The target is a tetratricopeptide repeat protein from Cytophagales, or possibly one domain of it. Its sequence is: MSMKHLDRVKELLNYIEKEPENPFNLYALALEYQYQDKEKASFYFNKLLTEHKDYLATYYHAALFFANEEKLQKADKIFSDGIELAKAQNNLHAKKELENAYLNFQFEND

The site is mostly helical. It offers aromatic side chains such as Phe24, Tyr27 and Tyr60, alongside charged ones such as Arg8, Glu32 and Glu97.

We start from a 68-residue minibinder: MSLKEEIRKLLESFPDEESLKKDSMKFLMAFLRAIGEGKLPGGMSWAEADKFYLLFLDTYDEVADERE

The predicted pose of the binder on its target:
Amino acid sequence: MSMKHLDRVKELLNYIEKEPENPFNLYALALEYQYQDKEKASFYFNKLLTEHKDYLATYYHAALFFANEEKLQKADKIFSDGIELAKAQNNLHAKKELENAYLNFQFEND
Amino acid sequence: MSLKEEIRKLLESFPDEESLKKDSMKFLMAFLRAIGEGKLPGGMSWAEADKFYLLFLDTYDEVADERE
Repeated sequence: MSMKHLDRVKELLNYIEKEPENPFNLYALALEYQYQDKEKASFYFNKLLTEHKDYLATYYHAALFFANEEKLQKADKIFSDGIELAKAQNNLHAKKELENAYLNFQFEND
Repeated sequence: MSLKEEIRKLLESFPDEESLKKDSMKFLMAFLRAIGEGKLPGGMSWAEADKFYLLFLDTYDEVADERE
């Protein structure tokens, strides 16, 4: 019997529910919902962006998510903020990845 | 060996449905944590990690269906 995507999400949520305010858990929830419940994904991405501003991986995934939702000004700000954070953290690998994704975003939405 | 074949080999190593469900989720959680902490294996990009994640879930469904 195939395990439905929703059933996989429920099992993942049970595993990570022990620390519900941990930014990793919020990040995992946002990733799990981004393909099946965009309102819940938006909620968790926004919670990360407001309450866990130093969780760097948020910026890559949230910018792409909101760009796909046609919220282009929000996506642009998230890309910009993420690049500044990667620079502040001296994380050159992440900074380059965010810059590449941002350039592609700008080219596609000139 | 393709990335999908590597994932299938891993999932098929779990001896029963309980271990497939629980232990594969532990593996996926460790992978997601590495993505979130920027400690991606082999210098993997976030774009590559996203492709792996989706392929893992698809392959999981195939293996789980075959065991029924």

Its second helix lies against the target's Phe24 and Tyr27, while its third reaches from the target's Glu97 to Arg8. Every structure and binding effect here comes from a computational model rather than a measurement. Each mutant carries replacements in the binder and is compared with the baseline, the best design so far.

Does Ala47 to Glu tend to improve binding or spoil it? It is predicted to do neither. On the third helix, both side chains only graze the target's Tyr60 and Glu97, so the added charge probably has little to act on. Ala47 stays.

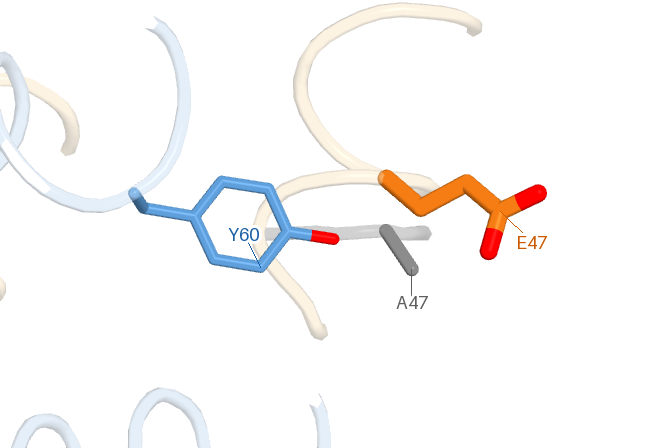
Ala47 to Glu near the target's Tyr60, with the old side chain in gray, the new one in orange and the target in blue. Each close-up shows one of several predicted models, with close polar atoms joined by dashes; the text counts only contacts that most of the models share.

Do Met25 to Phe and Gly36 to Ala make a better binder or a worse one? A better one, by prediction, and both join the baseline. These second-helix positions start out hardly touching the target. Phe25 now rests against the target's Arg8 and Glu11, and Ala36 against its Tyr27 and Tyr55, while the binder's Lys21 gains a salt bridge to the target's Asp7. Filling spare room plausibly helps, though neither replacement can claim the credit alone.

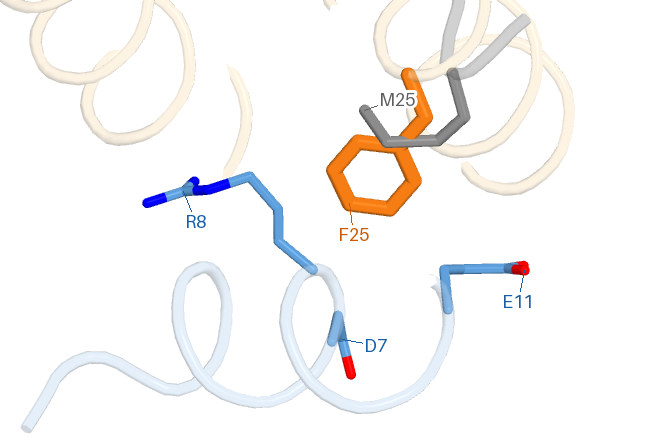
Met25 to Phe beside the target's Asp7, Arg8 and Glu11.

Is it fair to say that Leu32 to Val with Arg33 to Trp outperforms the baseline? No, it is predicted to underperform and is dropped. Both second-helix positions still meet the target's Phe24, and Val32 adds its Tyr27, but the binder's Met29 loses touch with that phenylalanine. The new shapes may disturb the packing around its ring.

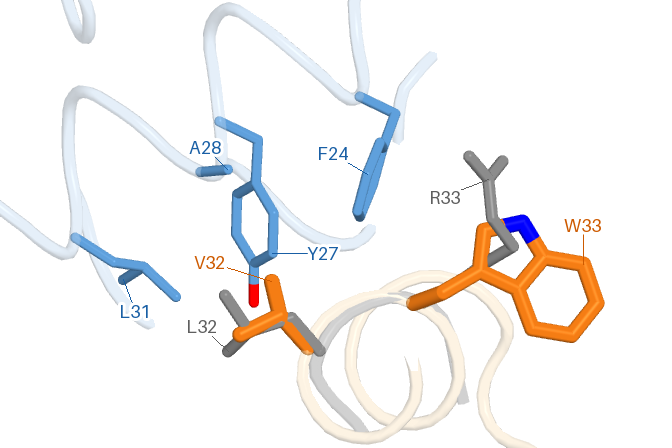
Leu32 to Val and Arg33 to Trp, with the target's Phe24, Tyr27, Ala28 and Leu31.

Gain, loss or no change from Met29 to Trp and Ala47 to His? No real change is predicted, so neither is kept. Trp29 retains methionine's contacts with the target's Leu12 and Phe24 and adds its Arg8, Tyr15 and Ala28. His47 keeps alanine's backbone hydrogen bond to the target's Glu97. Meanwhile, the binder's Phe25 and Ala36 give up some packing, which may offset the gains.

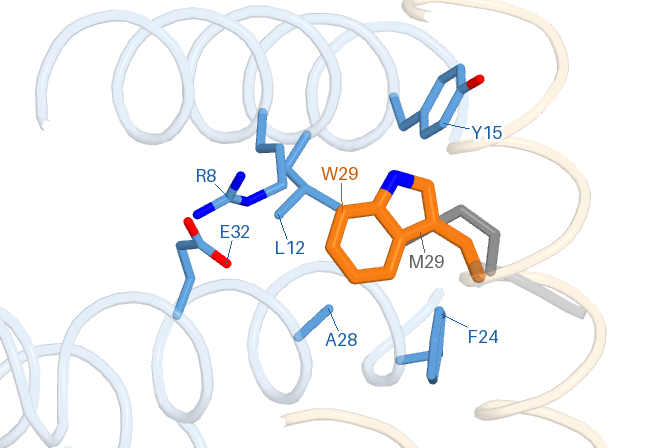
Met29 to Trp among the target's Arg8, Leu12, Tyr15, Phe24 and Ala28.

With Ala36 to Thr and the binder's Tyr60 to Gln, is binding tighter or looser? Looser, the model says, and the baseline stands. Thr36 trades packing on the target's Tyr55 for a hydrogen bond to it. Gln60 hydrogen-bonds to the target's Arg8, whereas the tyrosine leans on its Lys4. The binder's Asp50 also loses its hydrogen bond to the target's His61. The new polar contacts may not repay what is lost.

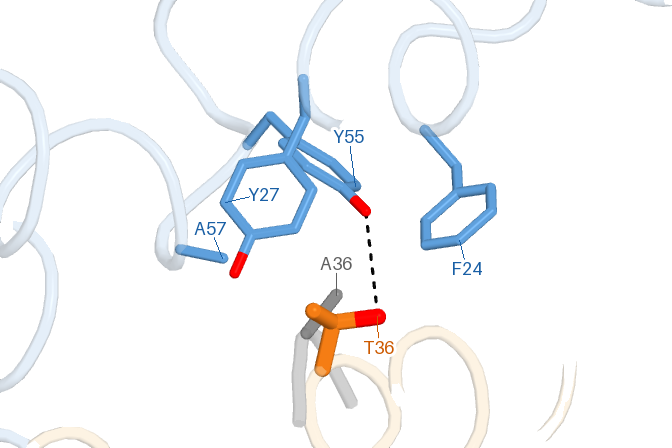
Ala36 to Thr with the target's Phe24, Tyr27, Tyr55 and Ala57.

Do Trp46 to Glu and Glu68 to Gln improve binding or spoil it? In the model they seem to do neither, and they are set aside. On the third helix, Trp46 touches the target's Ala57, Tyr60, His61, Ala94, Glu97 and Leu98. Of these, Glu46 keeps only Tyr60 and Glu97, including a backbone hydrogen bond to the latter. At the binder's tail, Gln68 loses a faint contact with the target's Lys4.

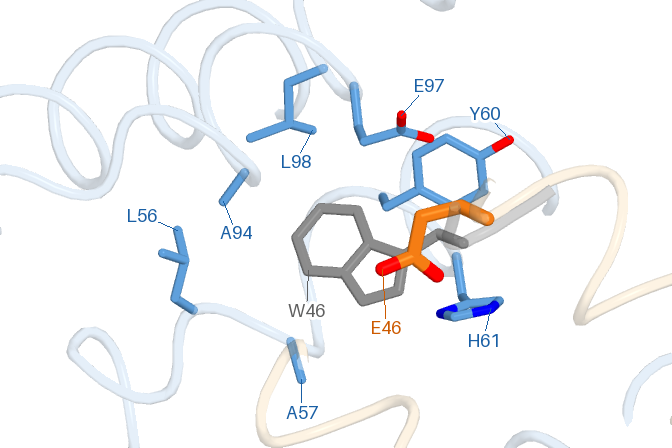
Trp46 to Glu facing the target's Ala57, Tyr60, His61 and Glu97.

Do Met29 to Asp and Trp46 to Ser give a better or a worse binder? A far worse one is predicted, and both are discarded. The model cannot place this mutant reliably, so there are no new contacts to read. Putting a charge where methionine meets the target's hydrophobic Leu12 and Phe24 is a plausible cause, but the serine may contribute.

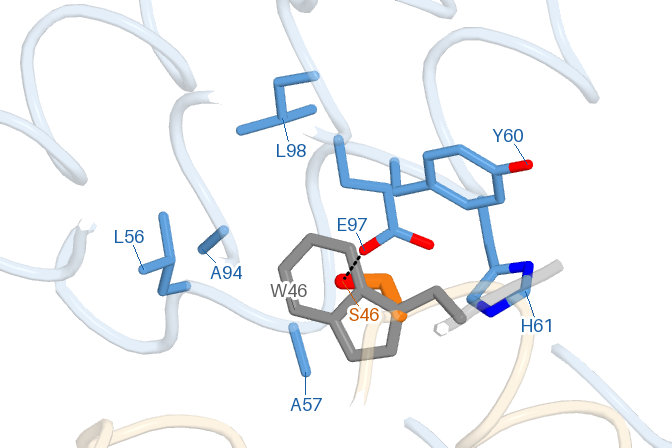
Trp46 to Ser with the target's Tyr60, His61, Ala94 and Glu97.

Does Trp46 to Glu on its own outperform the baseline? No, predicted performance is on par, and Trp46 remains. Glutamate again holds on to the target's Tyr60 and Glu97 and preserves the backbone hydrogen bond. Tryptophan's broad footprint seems to matter less than its size suggests.

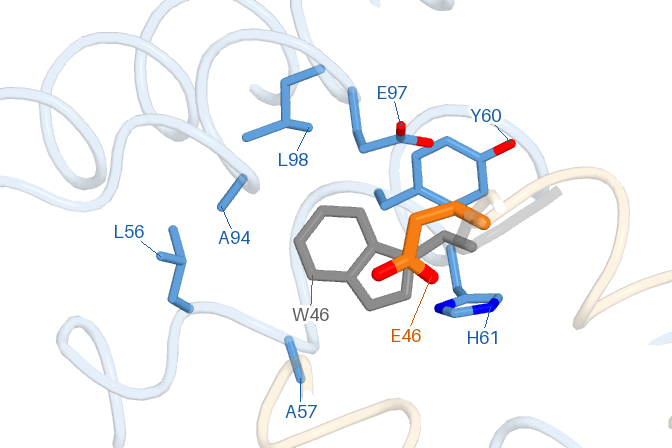
Trp46 to Glu near the target's Tyr60, Ala94, Glu97 and Leu98.

Gain, loss or no change from Trp46 to Ala? Essentially no predicted change, so the baseline holds. Even alanine keeps the packing on the target's Tyr60 and Glu97, along with the backbone hydrogen bond. That bond needs no particular side chain, which may explain the tolerance.

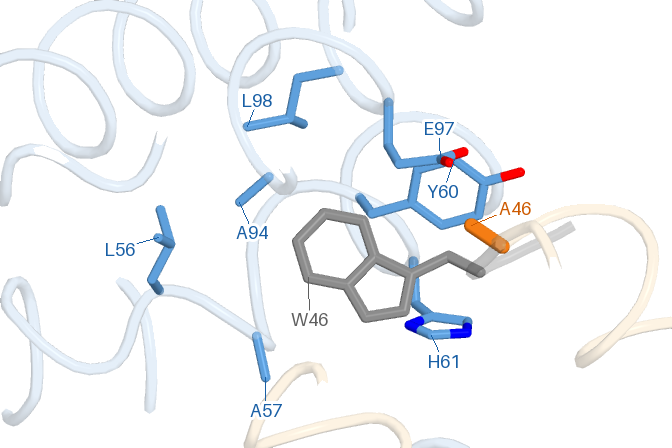
Trp46 to Ala beside the target's Ala57, Tyr60 and Glu97.

Does the Tyr53 to Arg mutant bind more tightly or more loosely? More tightly, by prediction, and it becomes the baseline. On the third helix, arginine keeps tyrosine's packing against the target's Leu31 but lacks its hydrogen bond to the target's Glu32. Elsewhere, the binder's Glu37 gains packing and a hydrogen bond with the target's Tyr55, while the binder's Ala36, Asp50 and Leu54 lose contacts. A positive charge near the target's Glu32 may help, but the contacts leave the reason open.

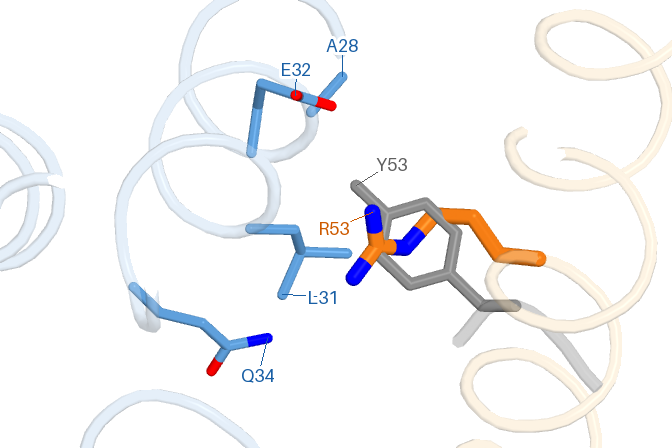
Tyr53 to Arg with the target's Ala28, Leu31, Glu32 and Gln34.

Do Glu17 to Leu and Glu37 to Asp tend to help binding or spoil it? Neither, according to the model, and they are not retained. Position 17 has no lasting target contact either way. The shorter Asp37 lets go of the target's Tyr55, a loss perhaps balanced by new packing from the binder's Phe25, Leu32 and Leu54.

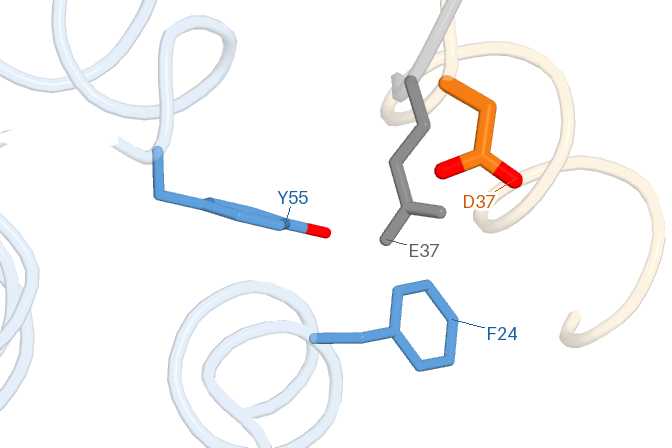
Glu37 to Asp near the target's Phe24 and Tyr55.

Is the binder better or worse with Glu17 to Arg and Gly43 to Asn? It is predicted to stay comparable, leaving the baseline unchanged. Position 17 remains out of contact. In the binder's loop, Asn43 turns a glancing touch on the target's His93 into packing and a backbone hydrogen bond, with no evident net benefit.

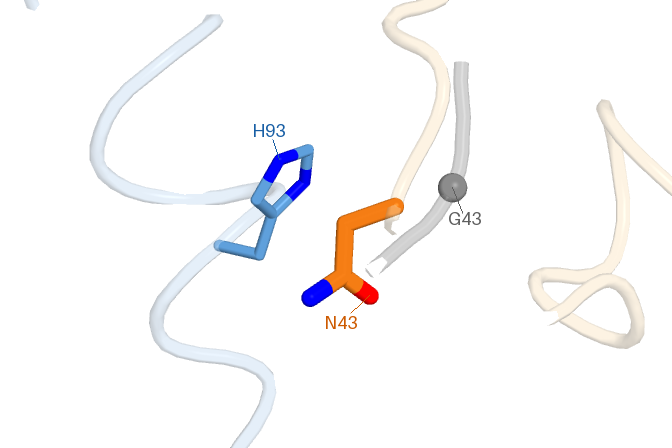
Gly43 to Asn beside the target's His93.

Does Ser24 to Leu outperform the baseline? No, it underperforms in the prediction, so serine stays. Leucine reaches from the second helix to the target's Met3, where serine has no steady partner, but the binder's Glu37 releases the target's Tyr55. The Asp37 mutant loses that contact without a penalty, so this is at best a partial explanation.

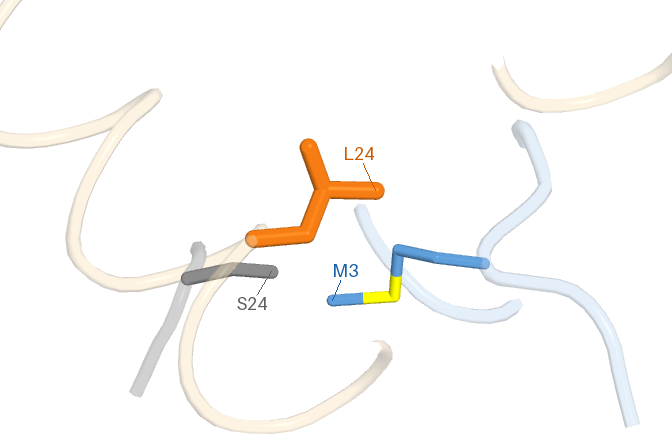
Ser24 to Leu next to the target's Met3.

Gain, loss or no change from Leu40 to Asn and Trp46 to Phe? A predicted gain, and both are carried forward. Loop position 40 has no stable target contact before or after. Phe46 gives up the target's Leu56 and Leu98 but keeps its Ala57, Tyr60, Ala94 and Glu97. The binder's Ala47 now packs against that same tyrosine, and its Asp50 hydrogen-bonds to the target's Gln34 and Tyr35. A smaller ring may let the helix settle better, though Asn40 could also be responsible.

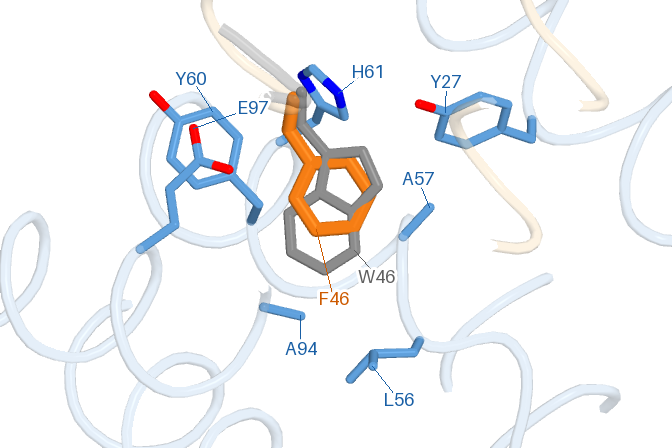
Trp46 to Phe among the target's Ala57, Tyr60, Ala94 and Glu97.

Do Met29 to Ile and Ser45 to His make binding tighter or looser? Far looser, by prediction, and neither is kept. Met29 rests on the target's Phe24, and the loop's Ser45 skims the target's His93 and Glu97, but the mutant has no dependable binding arrangement. Isoleucine's branching or histidine's bulk might interfere.

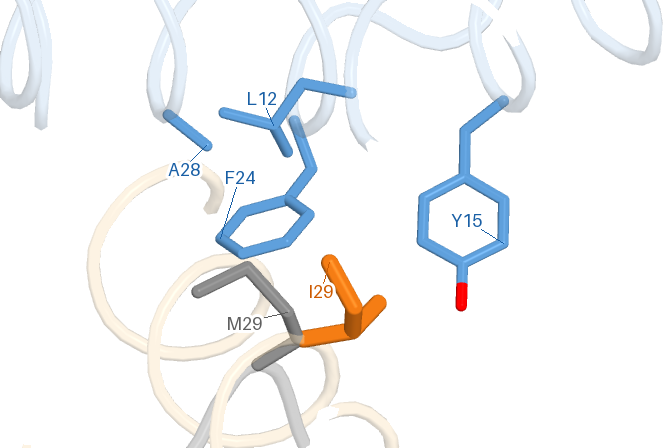
Met29 to Ile, laid onto the baseline's pose, with the target's Leu12, Tyr15, Phe24 and Ala28.

Do Met44 to Ser and Leu57 to Glu improve binding or spoil it? They are predicted to spoil it badly and are dropped. The loop's Met44 only brushes the target's His93, while Leu57 on the third helix lies against the target's Arg8. Glutamate might seem a natural partner for arginine, yet the model finds no convincing way to seat this mutant. Lost hydrophobic packing at either position could be the cause.

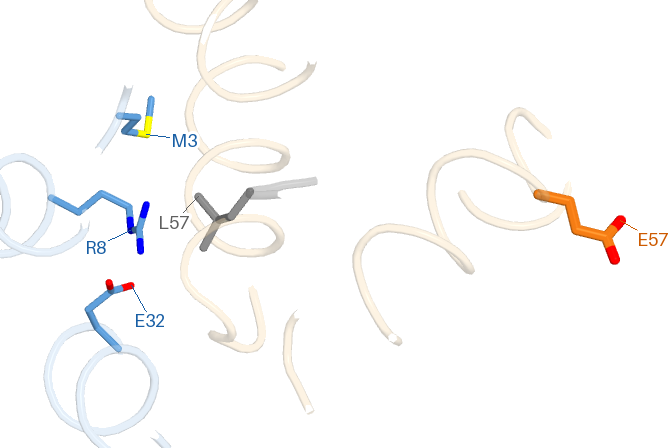
Leu57 to Glu, laid onto the baseline's pose, with the target's Met3, Arg8 and Glu32.

The best design combines Met25 to Phe, Gly36 to Ala, Leu40 to Asn, Trp46 to Phe and Tyr53 to Arg. It is predicted to bind far better than the start, with a confidently modelled interface: MSLKEEIRKLLESFPDEESLKKDSFKFLMAFLRAIAEGKNPGGMSFAEADKFRLLFLDTYDEVADERE

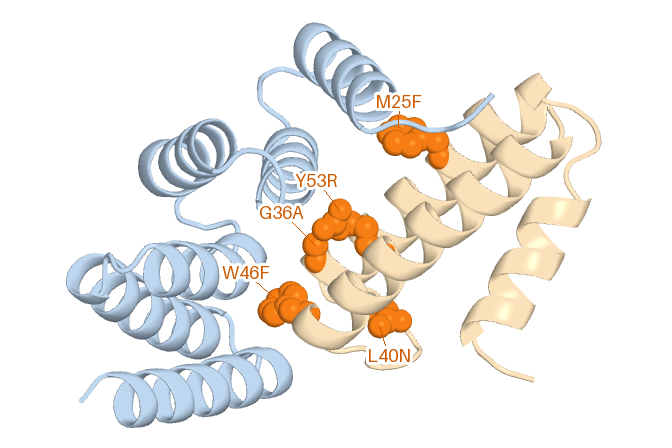
The final complex, with the target in pale blue, the binder in pale orange and the side chains that differ from the start as orange spheres.

So what does this target want? Along the binder's second helix, the predictions favor well-fitted, largely nonpolar packing. Phe25 covers the target's Arg8, Glu11 and Leu12. The binder's Met29, Leu32 and Arg33 surround the target's Phe24, and a small Ala36 fits against the target's Tyr27 and Tyr55.

Along the third helix, they favor mixed chemistry. Arg53, the only replacement to improve the prediction by itself, ends up packing on the target's Leu31 and forming a salt bridge with its Glu32. Asp50 hydrogen-bonds to the target's Gln34 and Tyr35, while Leu54 and Leu57 lean on the target's Tyr35 and Arg8, respectively. Position 46 accepts very different side chains while keeping its backbone bond to the target's Glu97, with phenylalanine in the best design.

The predictions disfavor leucine at binder position 24, Val32 with Trp33, and Thr36 with Gln60. They weigh most heavily against Asp29 with Ser46, Ile29 with His45, and Ser44 with Glu57. Those replacements come in pairs, so the blame is uncertain, but keeping the binder's Met29 and Leu57 is the cautious choice.